# Substitutions in a minibinder against a Herbaspirillum phage head closure protein

The binder covered a surface of the Herbaspirillum phage head closure protein made up of a short helix near the N terminus, neighbouring strands and a loop. Arginines were prominent there, alongside a tryptophan. All structures and effects on binding described here were computational estimates, and none was measured.

Target sequence: MRAGKLNQRITIQSRSAANDSVGQRVLVWSEFARIWSDVRLQNGKGVVTAGREAGVIAGSMRIRPRSDLSSDMRILWGGQIFDIKAIVPFPDGMRDCMDLVVESGANNG

Starting sequence of the 90-residue binder: PLSFVEFVIKELEENLKEYKENKVFKEFLKEFKKEFKNTKKKLSKKEIYKIIDKAEDIAYEIKKKMKGGIELLNMIIDHVEKAVLKFARQ

In silico complex, binder last:
Amino acid sequence: MRAGKLNQRITIQSRSAANDSVGQRVLVWSEFARIWSDVRLQNGKGVVTAGREAGVIAGSMRIRPRSDLSSDMRILWGGQIFDIKAIVPFPDGMRDCMDLVVESGANNG
Amino acid sequence: PLSFVEFVIKELEENLKEYKENKVFKEFLKEFKKEFKNTKKKLSKKEIYKIIDKAEDIAYEIKKKMKGGIELLNMIIDHVEKAVLKFARQ
Repeated sequence: MRAGKLNQRITIQSRSAANDSVGQRVLVWSEFARIWSDVRLQNGKGVVTAGREAGVIAGSMRIRPRSDLSSDMRILWGGQIFDIKAIVPFPDGMRDCMDLVVESGANNG
Repeated sequence: PLSFVEFVIKELEENLKEYKENKVFKEFLKEFKKEFKNTKKKLSKKEIYKIIDKAEDIAYEIKKKMKGGIELLNMIIDHVEKAVLKFARQ
């Protein structure tokens, strides 16, 4: 893996149910991990130039391999929130990294 | 047999010997030793991920403090990952 290209810091969040001040069940996001990533997004390329599609930012965040992530987690980076659409181990046959396929826009707007 | 921290530091010094006198490398070893001095010998997969995550956190704080060194710090974390997995297989 080209770990020297993991130069961005991303925050991965998970959620759990908790009770608010009146006893209602609510979902609370909390920090799961802060890790280094190679962030490759289509910002300013195809996705953001087409009006309504401009509200969707998509791409990949490459990280070191791990098996404790799930697609119900979310990622904070660059002041934006990204959903994890897929977790791809060993992208392109590379066994020393994994890709998080991510999308923003639905949570921003 | 070596403790967790002694094992990982030995691996780092062997694999990154050209950086032995580098200030970023020395600072990482210092903070790593402080953080993990009481790490037990038997590590679960969850504990391994938490160790690597914390090592990345240490590296990030050093990058901020010293305003640089990201390439070396990434190399250090690669070798931490390899060393931790090697230690856990014993």

The binder's third helix lay against target R9, I35, W36, R64 and the loop from R66 to D68. Its fourth helix met target A3, L6, N7, W36 and R64. Each variant was made from, and compared with, the current lead, initially the starting design. All substitutions were in the binder.

## K to F at position 63 and N to F at position 74

The modelled interface deteriorated sharply, and the variant was dropped. Binder K63 had made no stable contact, but N74 had rested against target A3, L6 and W36 and hydrogen-bonded to R64 and the L6 backbone. Phenylalanine cannot make side-chain hydrogen bonds, a plausible cause, although no reliable pose emerged to confirm it.

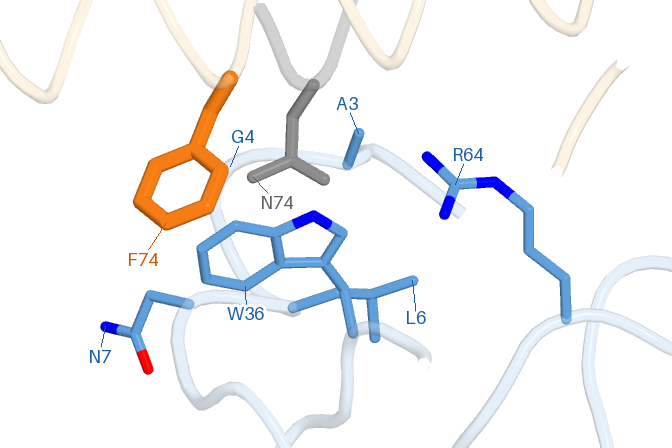
N to F at position 74 near target A3, L6, W36 and R64, with the old side chain gray, the new one orange and target residues blue. In every panel, a dashed line is a polar contact in that particular model; the text follows the consensus of the predictions, so the two can differ.

## D to F at position 53 and N to F at position 74

This variant also underperformed badly in silico and could not be placed with confidence. Besides losing the amide at position 74, it gave up the salt bridge between binder D53 and target R66. Either loss could have been responsible.

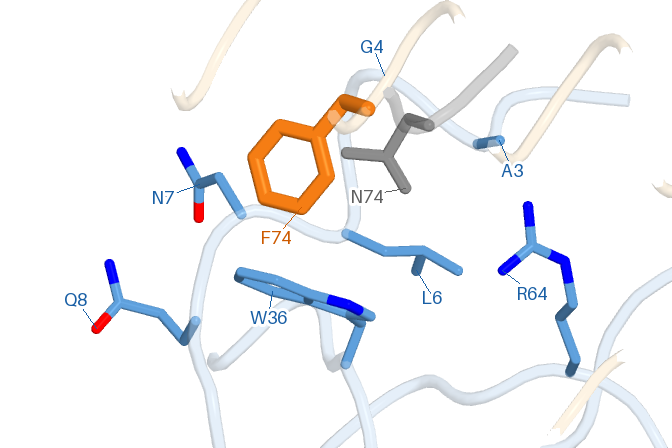
N to F at position 74 near target L6, N7, W36 and R64.

## K to L at position 45 and I to Q at position 70

The pair was predicted to bind more tightly and became the current lead. Binder Q70 kept isoleucine's packing against target N7 and W36 while adding a hydrogen bond to the L6 backbone, and binder K50 gained one to the target F32 backbone. Position 45 only grazed target S67 with either residue. The new amide was thus the likelier contributor, though it was not tested alone.

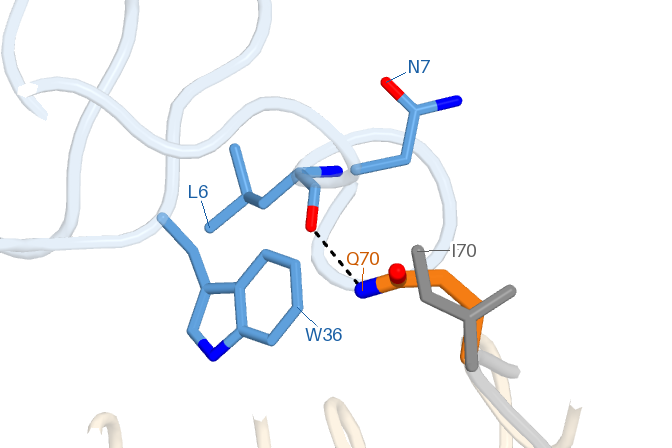
I to Q at position 70 beside target L6, N7 and W36.

## Y to M at position 49, E to V at position 56 and E to R at position 71

By the model, this variant was far less likely to bind, and its pose was uncertain. Binder Y49 had lain against target R66 and D68 and hydrogen-bonded to S67, while E56 had paired with target R64. Removing that ring and that acid probably mattered more than changing E71, which only brushed target G4, although arginine also added positive charge near a basic surface.

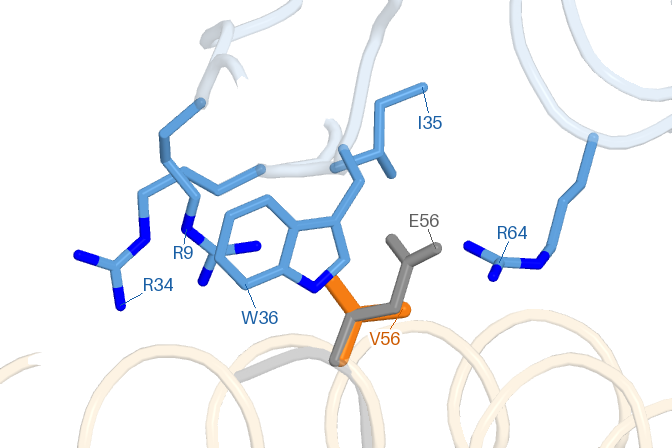
E to V at position 56, overlaid on the earlier design's pose, near target I35, W36 and R64.

## E to Q at position 56, D to A at position 57 and A to I at position 59

These substitutions were expected to reduce affinity greatly, and no dependable pose was found. They neutralized binder E56, the partner of target R64, and D57, the partner of target R9 and R34. Lost charge pairing was a likely explanation, but isoleucine might also have crowded target W36, which binder A59 had just reached.

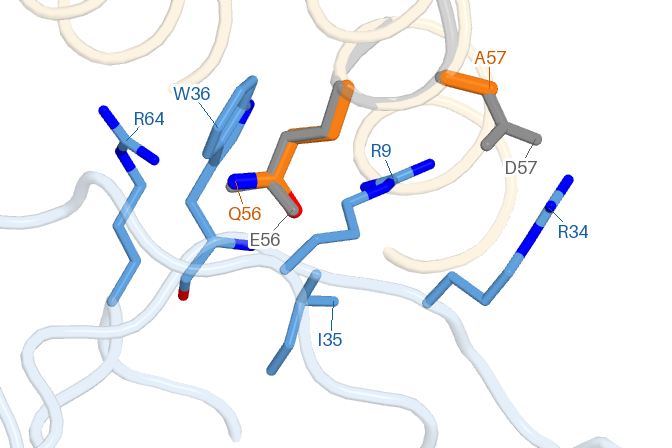
E to Q at position 56 and D to A at position 57, overlaid on the earlier design's pose, near target R9, R34 and R64.

## Y to E at position 60, E to K at position 61 and E to F at position 81

The modelled interface improved, and all three substitutions were carried forward. Binder Y60 had packed against target R9 and W36; glutamate still lay against R9 and now hydrogen-bonded to W36. Binder E56 gained a salt bridge to target R9, while K50 lost its bond to target F32. Position 61 made no lasting contact and position 81 remained peripheral, suggesting, without proving, that the gain came from an acid beside the arginine.

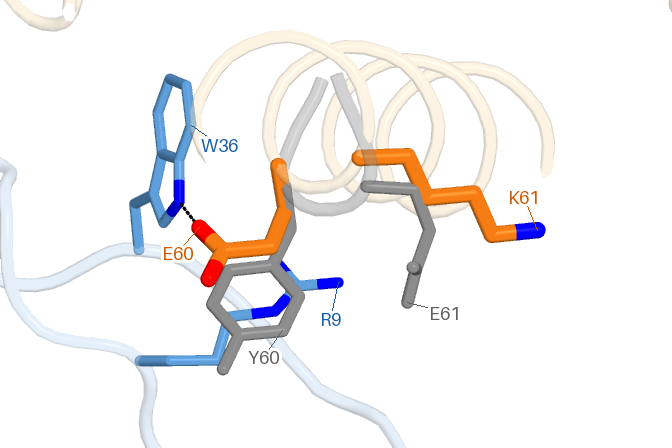
Y to E at position 60 and E to K at position 61, with target R9 and W36.

## E to D at position 56

This variant outperformed the current lead in silico and replaced it. Aspartate retained the salt bridges to target R9 and R64, the packing on I35 and W36, and the bond to the W36 backbone. Its own backbone now also hydrogen-bonded to W36. Binder E60 traded its hydrogen bond to target W36 for packing and formed salt bridges with R9 and R34, while binder A59 and L73 no longer packed against W36. The shorter acid apparently let the helix settle into better charge pairing.

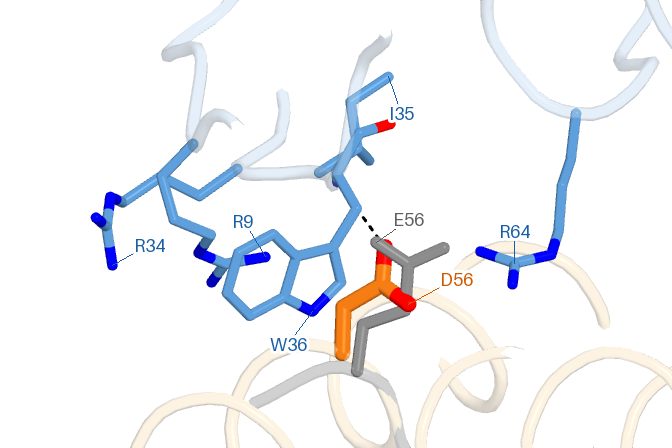
E to D at position 56 among target R9, R34, I35, W36 and R64.

## E to I at position 71, N to E at position 74 and D to Q at position 78

Predicted binding was much weaker, with no trustworthy pose. Binder E71 had rested on target G4, N74 had bonded to the target backbone at A3 and L6, and D78 had paired with target R64. Glutamate lacks asparagine's side-chain hydrogen-bond donor and glutamine lacks aspartate's charge, so either change could have undermined the fourth helix's hold.

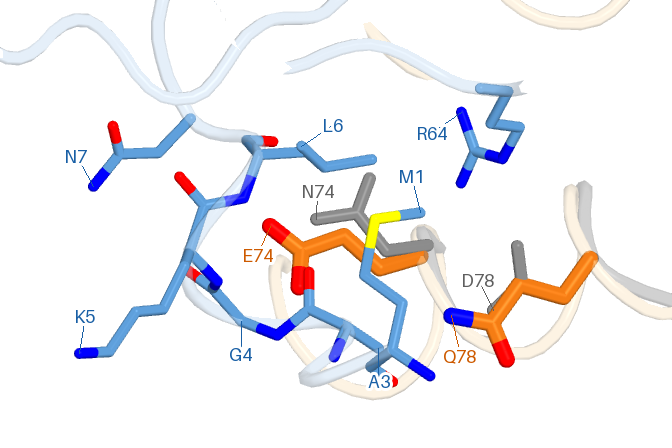
N to E at position 74 and D to Q at position 78, overlaid on the earlier design's pose, near target A3, L6 and R64.

## E to W at position 60, Q to N at position 70 and N to T at position 74

The variant fell far behind the current lead in silico and was not confidently positioned. Tryptophan removed the charge facing target R9 and R34. The shorter side chains at binder positions 70 and 74 may also have failed to reach the target L6 backbone, but these effects could not be separated.

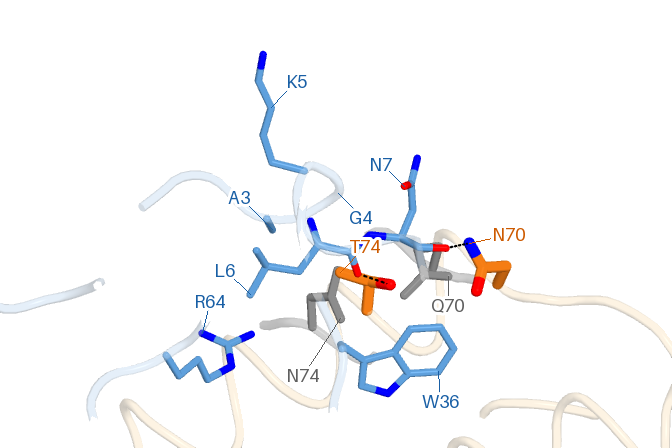
N to T at position 74 and Q to N at position 70 near target A3, L6, N7 and W36.

## D to A at position 78

This substitution alone made binding far less likely by the model, leaving no reliable pose. Binder D78 had formed a salt bridge with target R64, which alanine cannot do. That pairing therefore appeared to be a major anchor for the fourth helix.

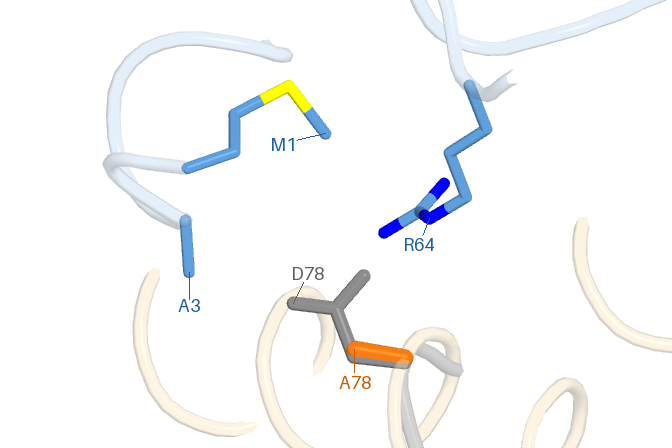
D to A at position 78, overlaid on the earlier design's pose, near target A3 and R64.

## L to I at position 45 and D to E at position 56

The pair was expected to reduce affinity and was not kept. Position 45 lost only a marginal contact with target S67. Binder E56 still paired with target R9 and R64, but E60 lost its salt bridges to R9 and R34, and E71 left target G4. Renewed contacts of binder A59, E60 and L73 with target W36 evidently did not compensate, consistent with the earlier preference for aspartate.

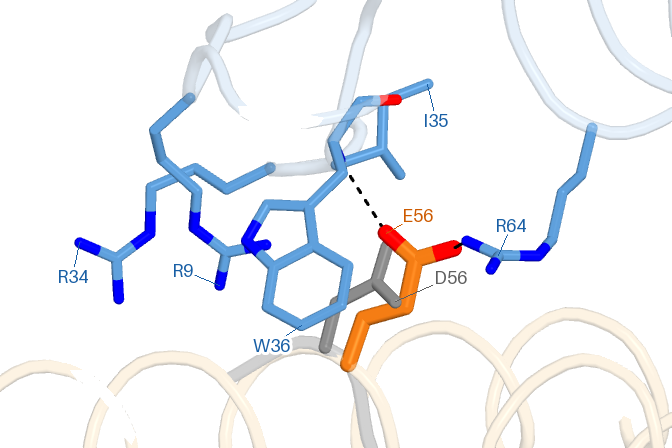
D to E at position 56 among target R9, R34, I35, W36 and R64.

## E to Y at position 60

Restoring the original tyrosine caused the modelled interface to deteriorate markedly. The ring packed against target R9 and W36 but could not form the salt bridges to R9 and R34. Binder D56 also lost its contacts with target I35 and the W36 backbone, and E71 left target G4. Tyrosine had served in earlier leads, but here glutamate seemed to support both charge pairing and the seating of its neighbours.

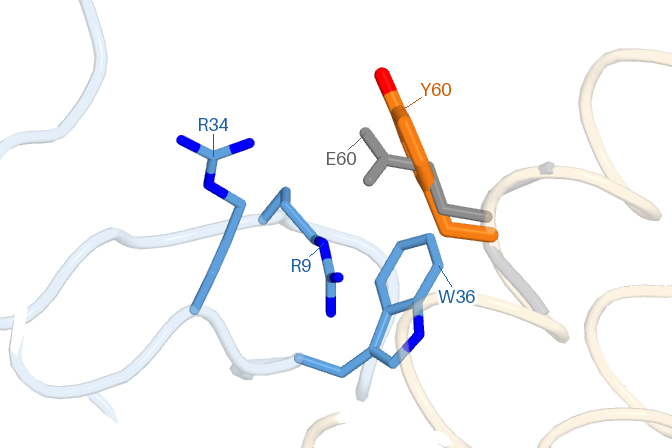
E to Y at position 60 beside target R9, R34 and W36.

## Y to T at position 49, A to L at position 59 and K to S at position 63

This variant was predicted to bind far more weakly, and its placement was unresolved. Threonine was probably too short to reproduce the contacts of binder Y49 along target R66, S67 and D68. Binder A59 and K63 had only skimmed the target around W36, though the bulkier leucine could have interfered there.

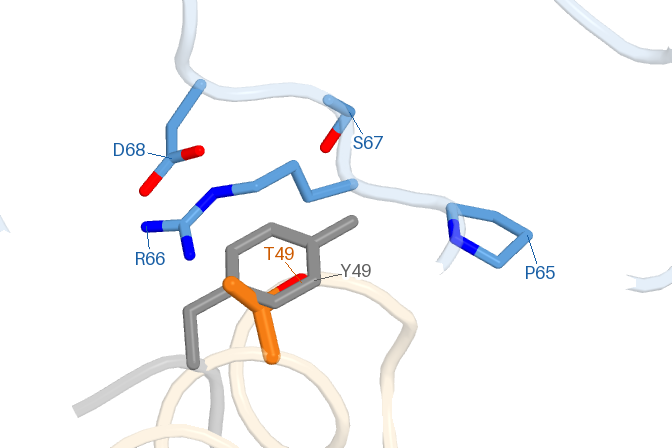
Y to T at position 49 beside target R66, S67 and D68.

## Y to L at position 49, D to V at position 56 and D to Q at position 57

A large loss of affinity was predicted, and no credible pose remained. The variant removed the tyrosine that met the target loop, together with the acids that engaged target R9 and R64. With so much of the third helix's contact surface altered, no single cause could be assigned.

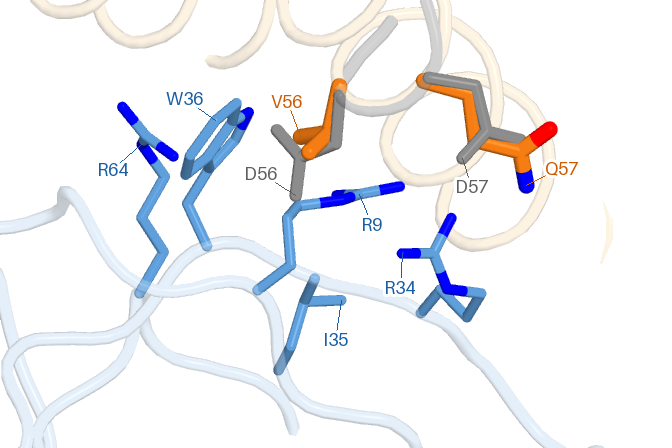
D to V at position 56 and D to Q at position 57, overlaid on the earlier design's pose, near target R9, W36 and R64.

## D to E at position 57

The variant underperformed substantially in silico despite keeping the charge. Aspartate had formed a salt bridge with target R9, whereas glutamate hardly reached it. Binder D56 lost its contacts with target I35 and the W36 backbone, and E71 no longer rested on target G4. The extra methylene apparently misplaced the carboxylate and disturbed the wider fit.

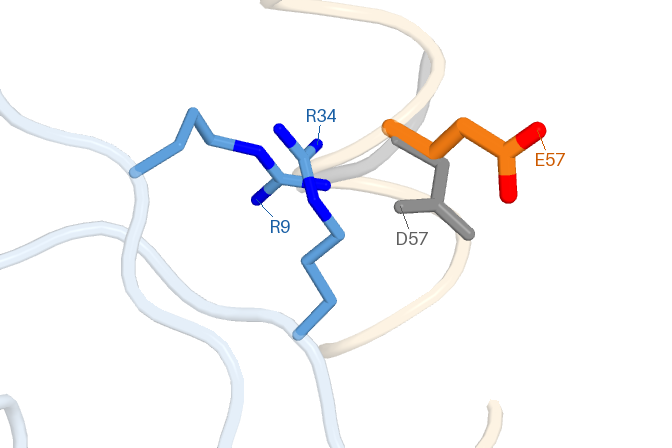
D to E at position 57 near target R9 and R34.

## Y to I at position 49, K to F at position 63 and N to F at position 74

The model rated this variant much less likely to bind and gave it no dependable pose. Binder K63 had been marginal near target N7 and W36. The probable costs were the side-chain hydrogen bonds from binder Y49 to target S67 and from N74 to the target A3 and L6 backbone, which hydrophobic replacements could not supply.

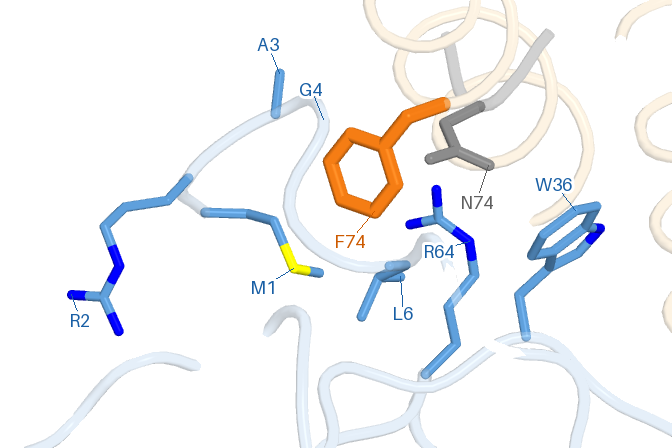
N to F at position 74 near target A3, L6, W36 and R64.

## E to Y at position 60 and Q to I at position 70

Reverting both positions was expected to reduce affinity severely, and the pose became uncertain. Tyrosine gave up the pairing with target R9 and R34, and isoleucine could not hydrogen-bond to the target L6 backbone. Because the tyrosine alone had already been very costly, the isoleucine's share was unclear.

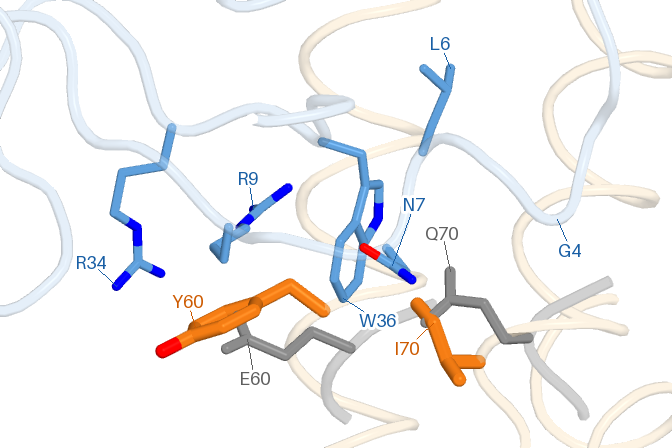
E to Y at position 60 and Q to I at position 70 near target L6, R9, R34 and W36.

## The final design and the target's preferences

The best design was the lead obtained with E to D at position 56, which also carried L45, E60, K61, Q70 and F81. It far outperformed the starting design in silico, and its interface was predicted with confidence.

Final sequence: PLSFVEFVIKELEENLKEYKENKVFKEFLKEFKKEFKNTKKKLSLKEIYKIIDKADDIAEKIKKKMKGGQELLNMIIDHVFKAVLKFARQ

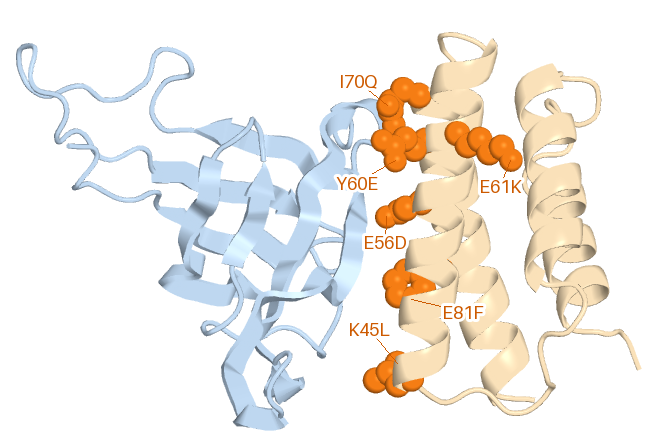
The whole final complex, with the target pale blue, the binder pale orange and side chains that differ from the start as orange spheres.

The predictions favored acids of the appropriate length opposite the target's arginines: binder D56 against R9 and R64, D57 against R9, E60 against R9 and R34, and D78 against R64. Single substitutions supported each of these choices. Binder D53 paired with target R66 but was never changed alone.

Less directly, the predictions favored the amides of binder Q70 and N74 against the exposed target backbone near L6, and the ring and hydroxyl of binder Y49 along the loop around target S67. Binder I77 and E71 added packing on target R64 and G4, while positions 45, 61 and 81 contributed little direct contact.

The changes to avoid, by the model, were neutralizing the arginine-facing acids, lengthening the aspartates at positions 56 and 57, and replacing Y49 or N74, although those last two were altered only alongside other residues.